Designing a minibinder for a DUF4738 domain-containing protein

The starting design is a 63-residue minibinder with two helices, set against a DUF4738 domain-containing protein from Bacteroidaceae.

Target sequence: MSRRYLFAFMLVVGYLLSSCNETKNKINDKNTRDTISVDLSIKPGQVERKHKVIPFDSVNVDSIVGNYHVLYKTQDNGQVVTYPITDGKEKYTECYANGDVVLTINKDGKDILLNRKIQRDDFRAFIPEKEIVKYILSNFSIREVRDNEIAFDISFCIPDTDIYYPFEFIVSDNGSIKINEIIVEESDM

Starting design: VEYNREYHEQQHNQHKAAFLAILQKVEAKGEDATLAEKKALGAARREFLEKFLSLLLYVKSHA

Predicted starting complex, target first:
């Protein structure tokens, strides 16, 4: 598929989803979204409701790729992120469970990483300190194997919005970890 | 599993199809769509966009 056509497709999909009137679909943007209402007060006669925690959707992967054996799981980490919502006359709090990655990588019988925990706070250099508490783990997946390293996609999002931060998570054969923020420019689309 | 171009194209195509199917159902219901259905649509959209981005980055690094 051509890279040029991928950009056009993304824009068309974004417009079709605007029926919720909430979208600035940004890979790493903040503060312009219409989908989260911040209401610091309760109007007379209203009862604030707190919804049950939406559970973290765990993933387990066991994959052999080239000389690597990759095992990872995403799992509930005990954090709950909350969002005050105003929907017409009703005010309530949405609650989402957050998760961590637990990653093991073996190459040629040697553990490169063993039960390595990867968590939201590991990304504080990239996500502003005041904003990071609003994010939950969205994706962790293998992208590709290179000569002496393996590249993963990892992302964090604000639930029920198009706002998320995508990263490249690279593990070298010596166990070194490199994290790159993915910046998608219009010319890449 | 081989994480090559064909793999990423298949992932992209599968998630695109799943998203479009949910989109069609939710649009047909209009205002009758439930909150749960609207959230499922949003989740499907994000999953599709994540796989689309993975394909884009794979292609870019091999251009």
């Amino acid at each position: 598929m051509s890279r040029r056509y991928l950009f056009a497709f993304m824009l068309v999909v974004g417009y079709l989803l605007s029926s919720c009137n909430e979208t600035k679909n940004k890979i790493n943007d903040k503060n312009t979204r219409d989908t989260i209402s911040v209401d610091l007060s309760i109007k007379p006669g209203q009862v604030e409701r707190k919804h049950k925690v939406i559970p973290f959707d765990s993933v387990n992967v066991d994959s052999i790729v080239g000389n690597y054996h990759v095992l990872y799981k995403t799992q509930d980490n005990g954090q709950v992120v909350t969002y005050p919502i105003t929907d017409g006359k009703e005010k309530y709090t949405e609650c989402y469970a957050n998760g961590d990655v637990v990653l093991t990588i073996n190459k040629d019988g040697k553990d490169i990483l063993l039960n390595r925990k990867i968590q939201r706070d590991d990304f504080r250099a990239f996500i502003p300190e005041k904003e990071i508490v609003k994010y939950i783990l969205s994706n962790f997946s293998i992208r590709e194997v290179r000569d002496n390293e393996i590249a993963f996609d990892i992302s964090f999002c604000i639930p029920d919005t198009d706002i998320y931060y995508p990263f490249e998570f690279i593990v070298s054969d010596n166990g070194s970890i490199k994290i790159n923020e993915i910046i998608v420019e219009e010319s890449d689309m | 599993v081989e994480y090559n171009r064909e793999y990423h194209e298949q992932q992209h195509n599968q998630h695109k199809a799943a998203f479009l199917a949910i989109l069609q159902k939710v649009e047909a219901k209009g205002e009758d769509a439930t909150l749960a259905e609207k959230k499922a649509l949003g989740a499907a959209r994000r999953e599709f966009l994540e796989k689309f981005l993975s394909l884009l980055l794979y292609v870019k690094s091999h251009a």

The binder's second helix lies across strands and loops of the target, running from Lys39, beside target Glu94 and Asp160, to His62, beside target Glu144. Tyr3 in the opening loop and His8 in the first helix also reach the surface. Residues not marked as the target's belong to the binder. All structures and outcomes here come from a structural model and are likely but unverified predictions, not measurements. Each variant is made from the running best and compared with it.

1. What does K60V, near the end of the second helix, do to the starting design? Result: The variant is predicted to bind much more weakly. Lys60 rests against target Asp188 and forms a salt bridge with it. Valine is short and uncharged, and the model finds no reliable placement for the variant, perhaps because that pairing helps secure the helix end. The starting design remains the running best.

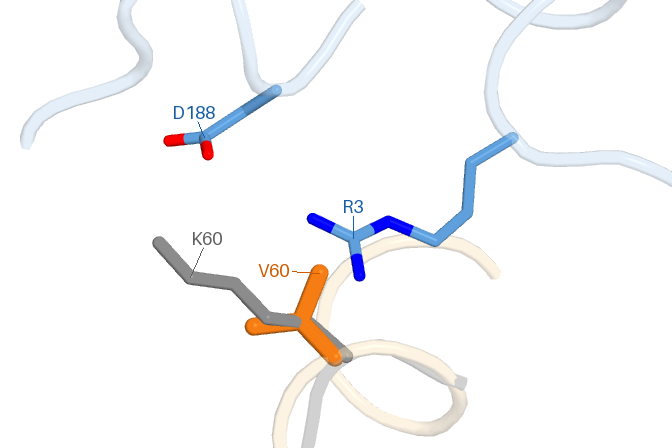
K60V laid onto the earlier pose near target Arg3 and Asp188, with the old side chain gray, the new one orange and target residues blue. These views use one predicted model apiece and draw its polar contacts as dashes; the text goes by what most predictions agree on, which may be fewer bonds.

2. How does R45V, in the second helix, fare? Result: Predicted binding is far weaker, and the substitution is dropped. Arg45 forms a salt bridge with Asp162 in an acidic target loop. Valine has neither the charge nor the reach to replace it, which may explain why no dependable pose emerges.

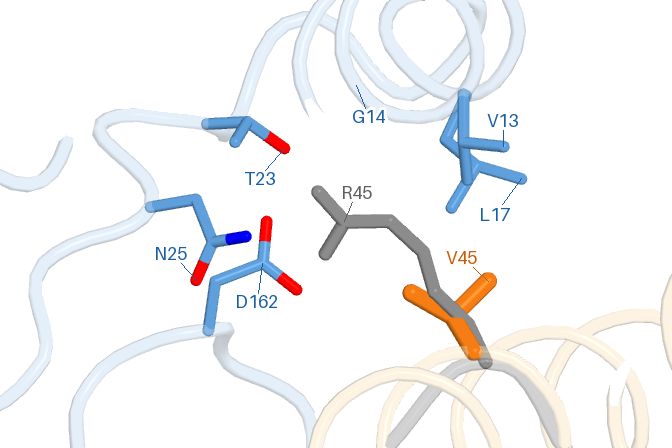
R45V laid onto the earlier pose, with target Asp162, Val13, Gly14 and Leu17 among the residues drawn.

3. What follows from L23I/E27K, both in the first helix? Result: This pair is predicted to bind much more weakly and is discarded. Neither position holds a steady target contact before or after, yet the binder shifts. It gains contacts with target Asp87 and Asp162, while Tyr3 loses its hydrogen bond to target Ser63 and His8 lets go of target Arg143. The effect seems indirect and cannot be assigned to either substitution.

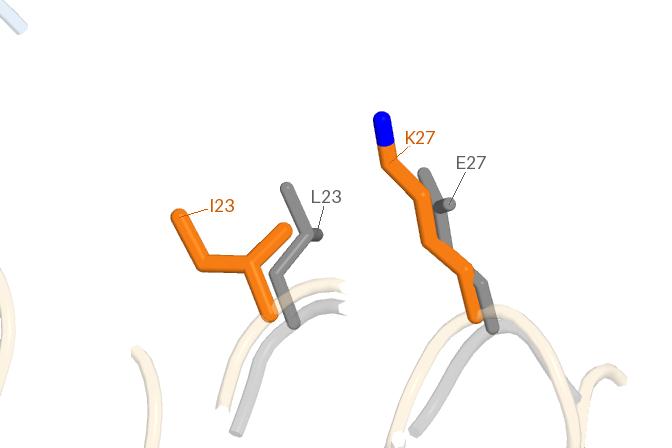
L23I/E27K with the old binder laid onto the new pose and no target residue close enough to draw.

4. What happens with R45P? Result: The model predicts far weaker binding, so Arg45 stays. Like valine, proline cannot form the salt bridge to target Asp162, and again the binder has no trustworthy pose. Proline may also distort the helix, but the valine variant suggests that losing arginine is damaging enough.

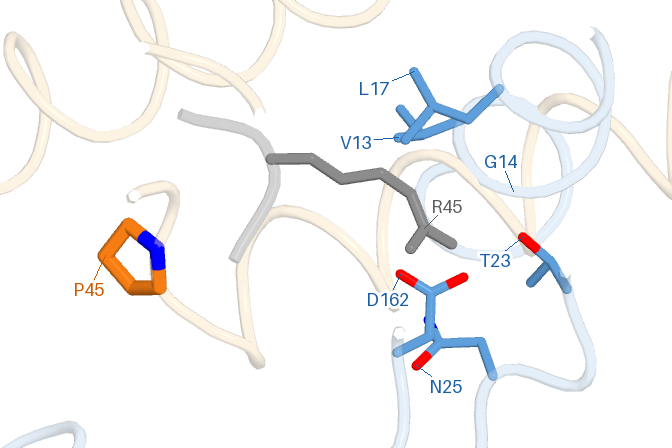
R45P laid onto the earlier pose, with target Asp162, Val13, Gly14 and Leu17 among the residues drawn.

5. How does L57M, late in the second helix, compare? Result: It is predicted to bind more tightly and becomes the running best. Methionine lies against target Arg143 and Ile182, as leucine does. The pose adjusts, bringing Arg45 against target Asp162 and Leu56 against target Val184, though Tyr3 loses its hydrogen bond to target Ser63. The flexible, unbranched side chain may let the helix settle more comfortably.

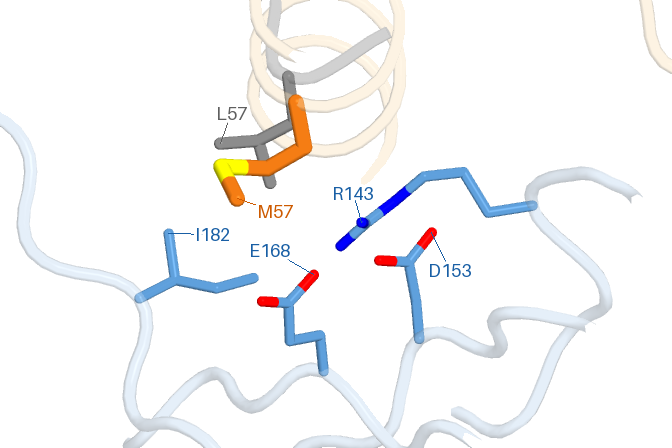
L57M with target Arg143, Asp153, Glu168 and Ile182.

6. What is the effect of K39V, early in the second helix? Result: The variant is predicted to bind more weakly, and Lys39 is kept. Lysine forms salt bridges with target Glu94 and Asp160, whereas valine makes no lasting contact. As the binder moves, Tyr3 regains target Ser63, but Arg46 and Glu50 lose hydrogen bonds to target Thr161 and Ser155, respectively. This acidic patch appears to suit a long, positive side chain.

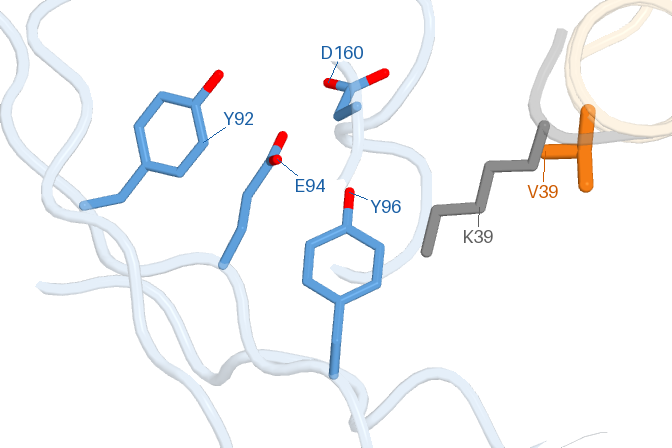
K39V with target Tyr92, Glu94, Tyr96 and Asp160.

7. Where does H8S, in the first helix, leave the design? Result: Expected binding falls sharply, and the variant is set aside. His8 leans on target Arg143 and hydrogen-bonds to its backbone. Serine can form hydrogen bonds too, but it is probably too short to stand in for the ring, and the model cannot place the binder with confidence.

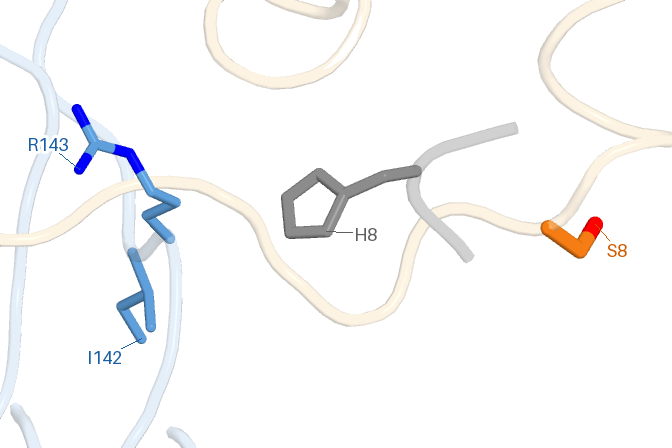
H8S laid onto the earlier pose beside target Ile142 and Arg143.

8. What does F52L, midway along the second helix, do? Result: Tighter binding is predicted, making this the running best. Phe52 has no steady target contact, and leucine only grazes target Met189. The pose changes, however, and Arg46 now rests on target Asp162 and Tyr164. Lys39 loses its salt bridge to target Asp160, and Leu49 and Glu50 come away from target Leu16 and Asn139, respectively. The benefit probably comes from reseating the helix, since leucine itself adds little contact.

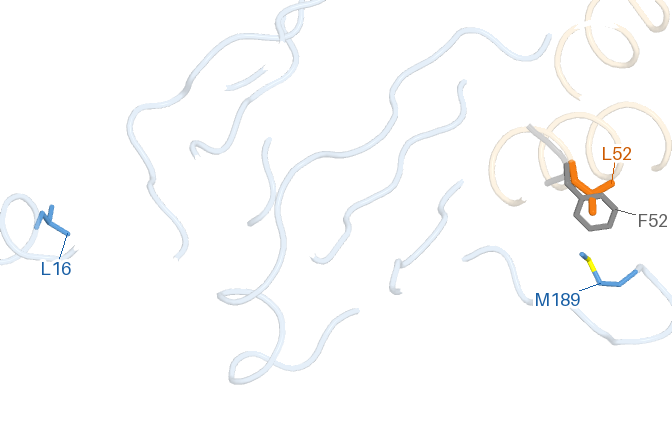
F52L with target Leu16 and Met189.

9. How does L49A/L53V, on neighboring turns of the second helix, fare? Result: The pair is predicted to bind more tightly, and both substitutions are carried forward. Ala49 still touches target Tyr164, as Leu49 does. Val53 keeps target Ile182 but gives up leucine's contacts with target Pro166 and Val184. Smaller side chains may ease crowding here, although the contacts alone do not explain the gain, and neither substitution can be credited separately.

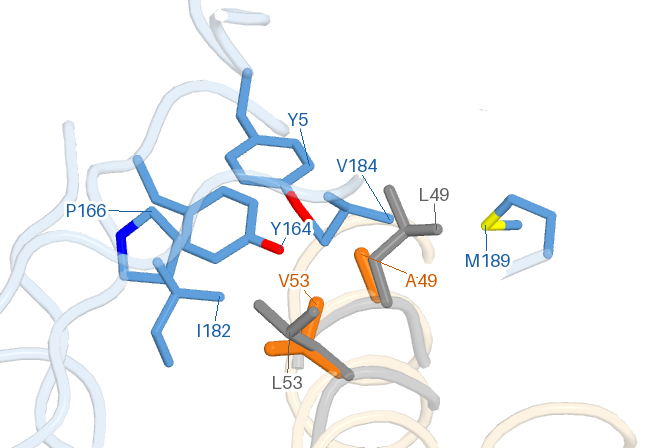
L49A/L53V with target Tyr164, Pro166, Ile182 and Val184 among the residues drawn.

10. What comes of E50D, which shortens a side chain in the second helix? Result: The variant is predicted to bind far more weakly and is not kept. Glu50 hydrogen-bonds to target Ser138 and Ser155 and rests on target Tyr164. Aspartate instead lies against target Asn139 and Tyr164, hydrogen-bonding to the latter. The binder shifts, and Leu35, Lys39 and Arg45 lose their packing on target Asp87, Asp160 and Asp162, respectively. The shorter acid may pull the helix out of position as it finds a new partner.

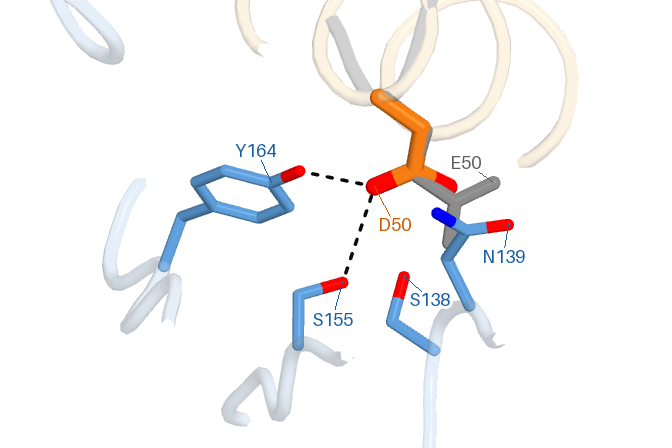
E50D with the old binder laid onto the new pose, near target Ser138, Asn139, Ser155 and Tyr164.

11. What does A43Q/M57Y do to the second helix's fit? Result: Predicted binding weakens greatly, so the running best is unchanged. Ala43 brushes target Asp160 and Thr161, while glutamine holds no steady contact. Tyr57 keeps methionine's partners and adds packing and a hydrogen bond with target Glu168. Other contacts appear too, but Leu35 leaves target Asp87, Val53 leaves target Ile182, and Ser61 loses its hydrogen bond to target Glu144. Extra bulk may disturb the fit, though either substitution could be responsible.

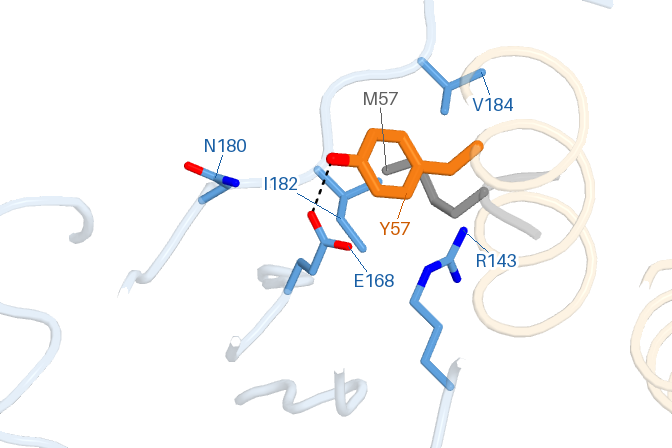
M57Y with target Arg143, Glu168, Asn180, Ile182 and Val184.

12. How does L35V/K60L, at opposite ends of the second helix, compare? Result: Much weaker binding is predicted, and both substitutions are dropped. In the running best, Leu35 rests on target Asp87, and Lys60 only just reaches target Asp188. The variant has no reliable pose. That echoes K60V, but the lysine's contact is now faint, and shortening Leu35 could also matter.

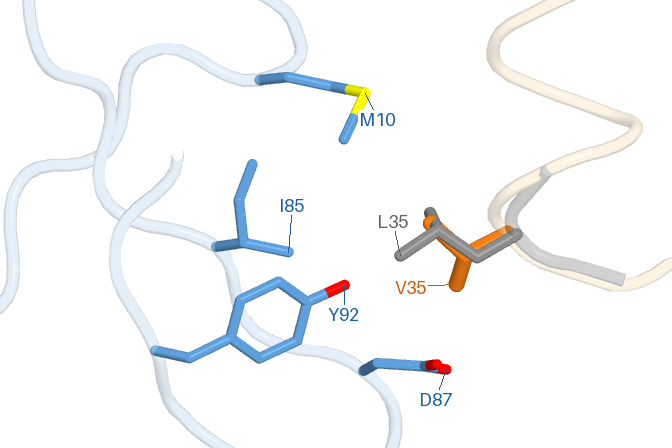
L35V laid onto the earlier pose near target Met10, Ile85, Asp87 and Tyr92.

13. What happens with R45M? Result: It is predicted to bind much more weakly, and Arg45 stays. Arginine both packs against target Asp162 and forms a salt bridge with it. With methionine the binder adopts a different pose, in which this residue touches target Ala8 and Phe9. Methionine is long and suits a helix, so together with the valine and proline variants it points to the charged arginine tip as what matters.

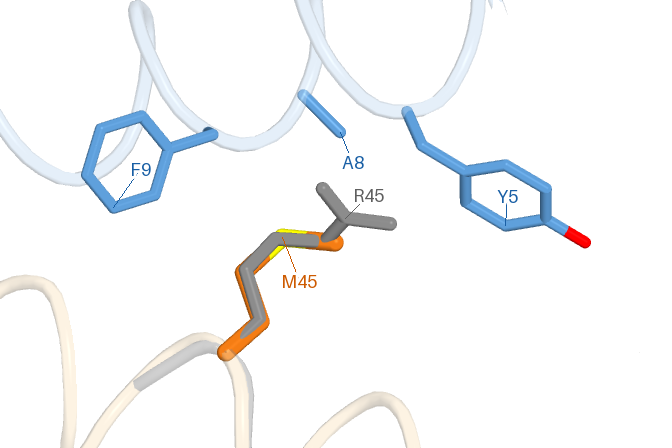
R45M with the old binder laid onto the new pose, near target Tyr5, Ala8 and Phe9.

14. What is the effect of S54I, in the second helix? Result: Predicted binding is about the same, and the running best stands. Ser54 hydrogen-bonds to target Asp153, whereas isoleucine simply packs against it. Either the packing compensates or the hydrogen bond contributes little.

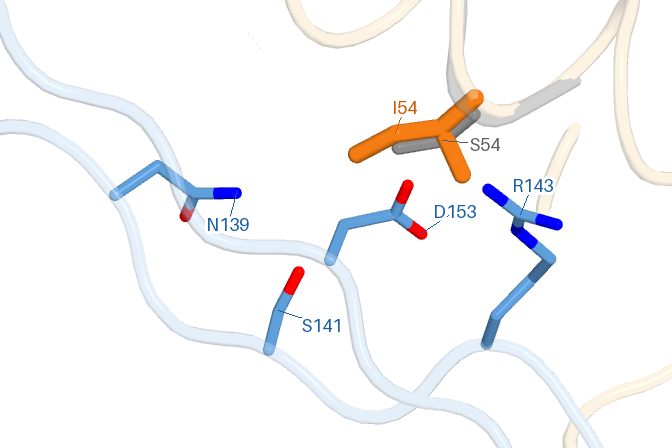
S54I with target Asn139, Ser141, Arg143 and Asp153.

15. How does K39T/A49Y, both in the second helix, fare? Result: The model expects far weaker binding, and the pair is discarded. Lys39 forms a salt bridge with target Glu94 and lies on target Asp160, while Ala49 sits against target Tyr164. No convincing pose is found for the variant. Threonine removes the charge, as K39V does, and tyrosine may crowd its neighbor, but the effects cannot be separated.

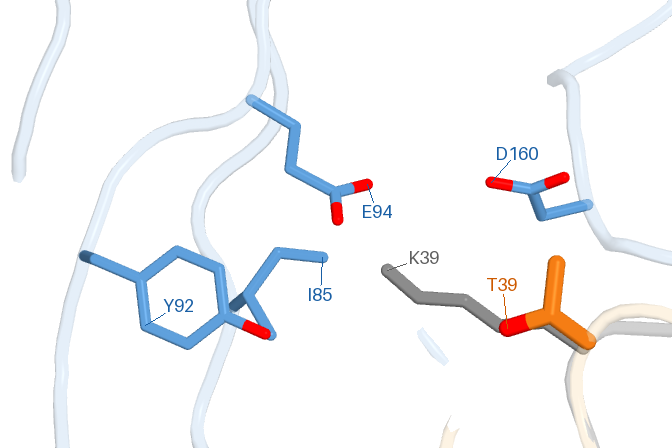
K39T laid onto the earlier pose near target Ile85, Tyr92, Glu94 and Asp160.

16. What follows from E50T/S54T, a helical turn apart? Result: Expected binding is essentially unchanged, so the running best is retained. Thr50 rests on target Asn139, giving up glutamate's contacts with target Ser138, Ser155 and Tyr164. Thr54 keeps the hydrogen bond to target Asp153 and adds packing there. Glutamate's hydrogen bonds thus look dispensable, at least alongside Thr54, which suggests that their loss alone does not explain E50D.

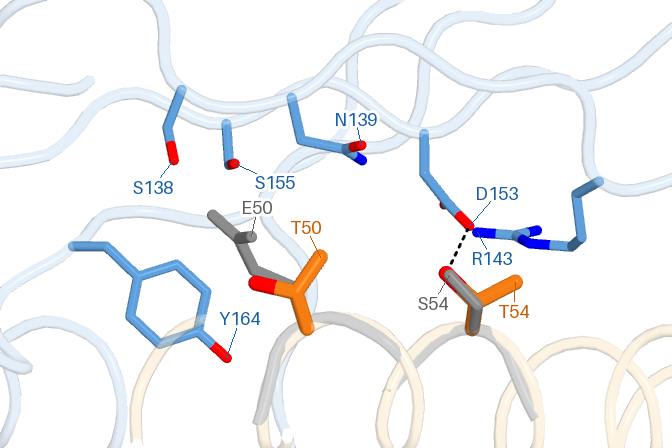
E50T/S54T with target Ser138, Asn139, Arg143, Asp153, Ser155 and Tyr164.

17. What does V1M, in the opening loop, do? Result: The variant is predicted to bind about as tightly and is not adopted. Val1 grazes target Ser63 and Ile64. Met1 forms a backbone-to-backbone hydrogen bond with target Ile64, and Tyr3 regains its bond to target Ser63. Such bonds at an exposed chain end may gain little over bonds to water.

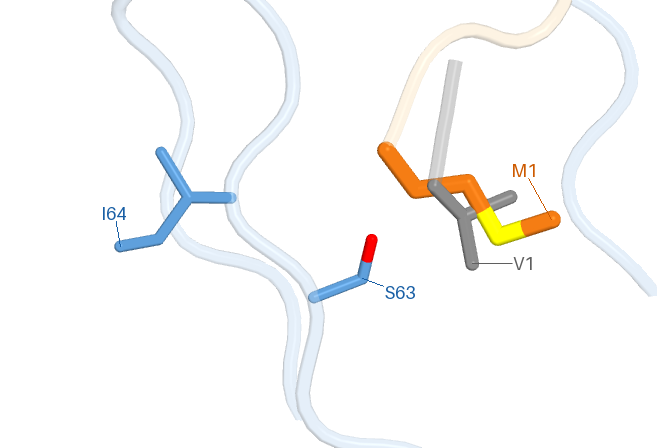
V1M with target Ser63 and Ile64.

The best design overall is variant 9, which carries L49A/F52L/L53V/L57M. It is predicted to bind much more tightly than the starting design, and its interface is modelled with confidence.

Final design: VEYNREYHEQQHNQHKAAFLAILQKVEAKGEDATLAEKKALGAARREFAEKLVSLLMYVKSHA

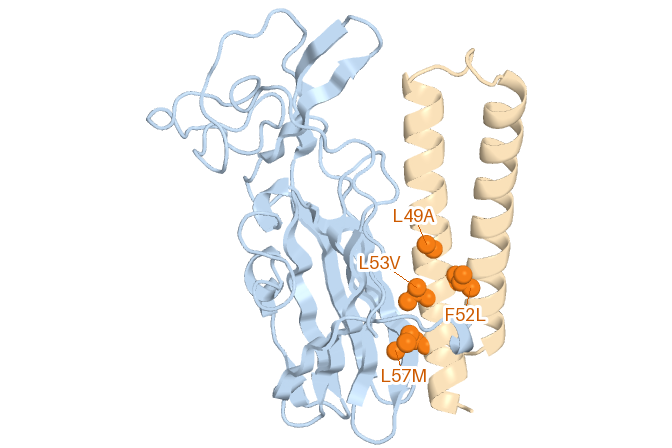
The final complex, with the target pale blue, the binder pale orange and the side chains that differ from the start as orange spheres.

For this target, the predictions favor positive side chains facing its acidic patches: above all Arg45 at target Asp162, and also Lys39 at target Glu94 and Asp160. They favor keeping His8 against target Arg143, and Lys60 near target Asp188, although that contact fades as the design changes. Leu35, Arg46, Tyr3 and the residues around target Glu144 (Tyr58, Ser61 and His62) also line the interface, but none is substituted on its own.

Along the middle of the second helix, the predictions favor modest or flexible nonpolar side chains: Ala49 and Val53 together against target Tyr164 and Ile182, leucine at 52, and methionine at 57 against target Arg143 and Ile182. Position 54 accepts serine or isoleucine, position 50 accepts glutamate or, alongside Thr54, threonine, and position 1 accepts valine or methionine.

The predictions argue against removing the charge at 39, 45 or 60, shrinking His8 to serine, or placing aspartate at 50. Tyrosine at 49 or 57 is suspect, though each appears only with another substitution. Even changes away from the interface, such as L23I/E27K, can unsettle the modelled pose, and added contacts do not by themselves mean tighter predicted binding.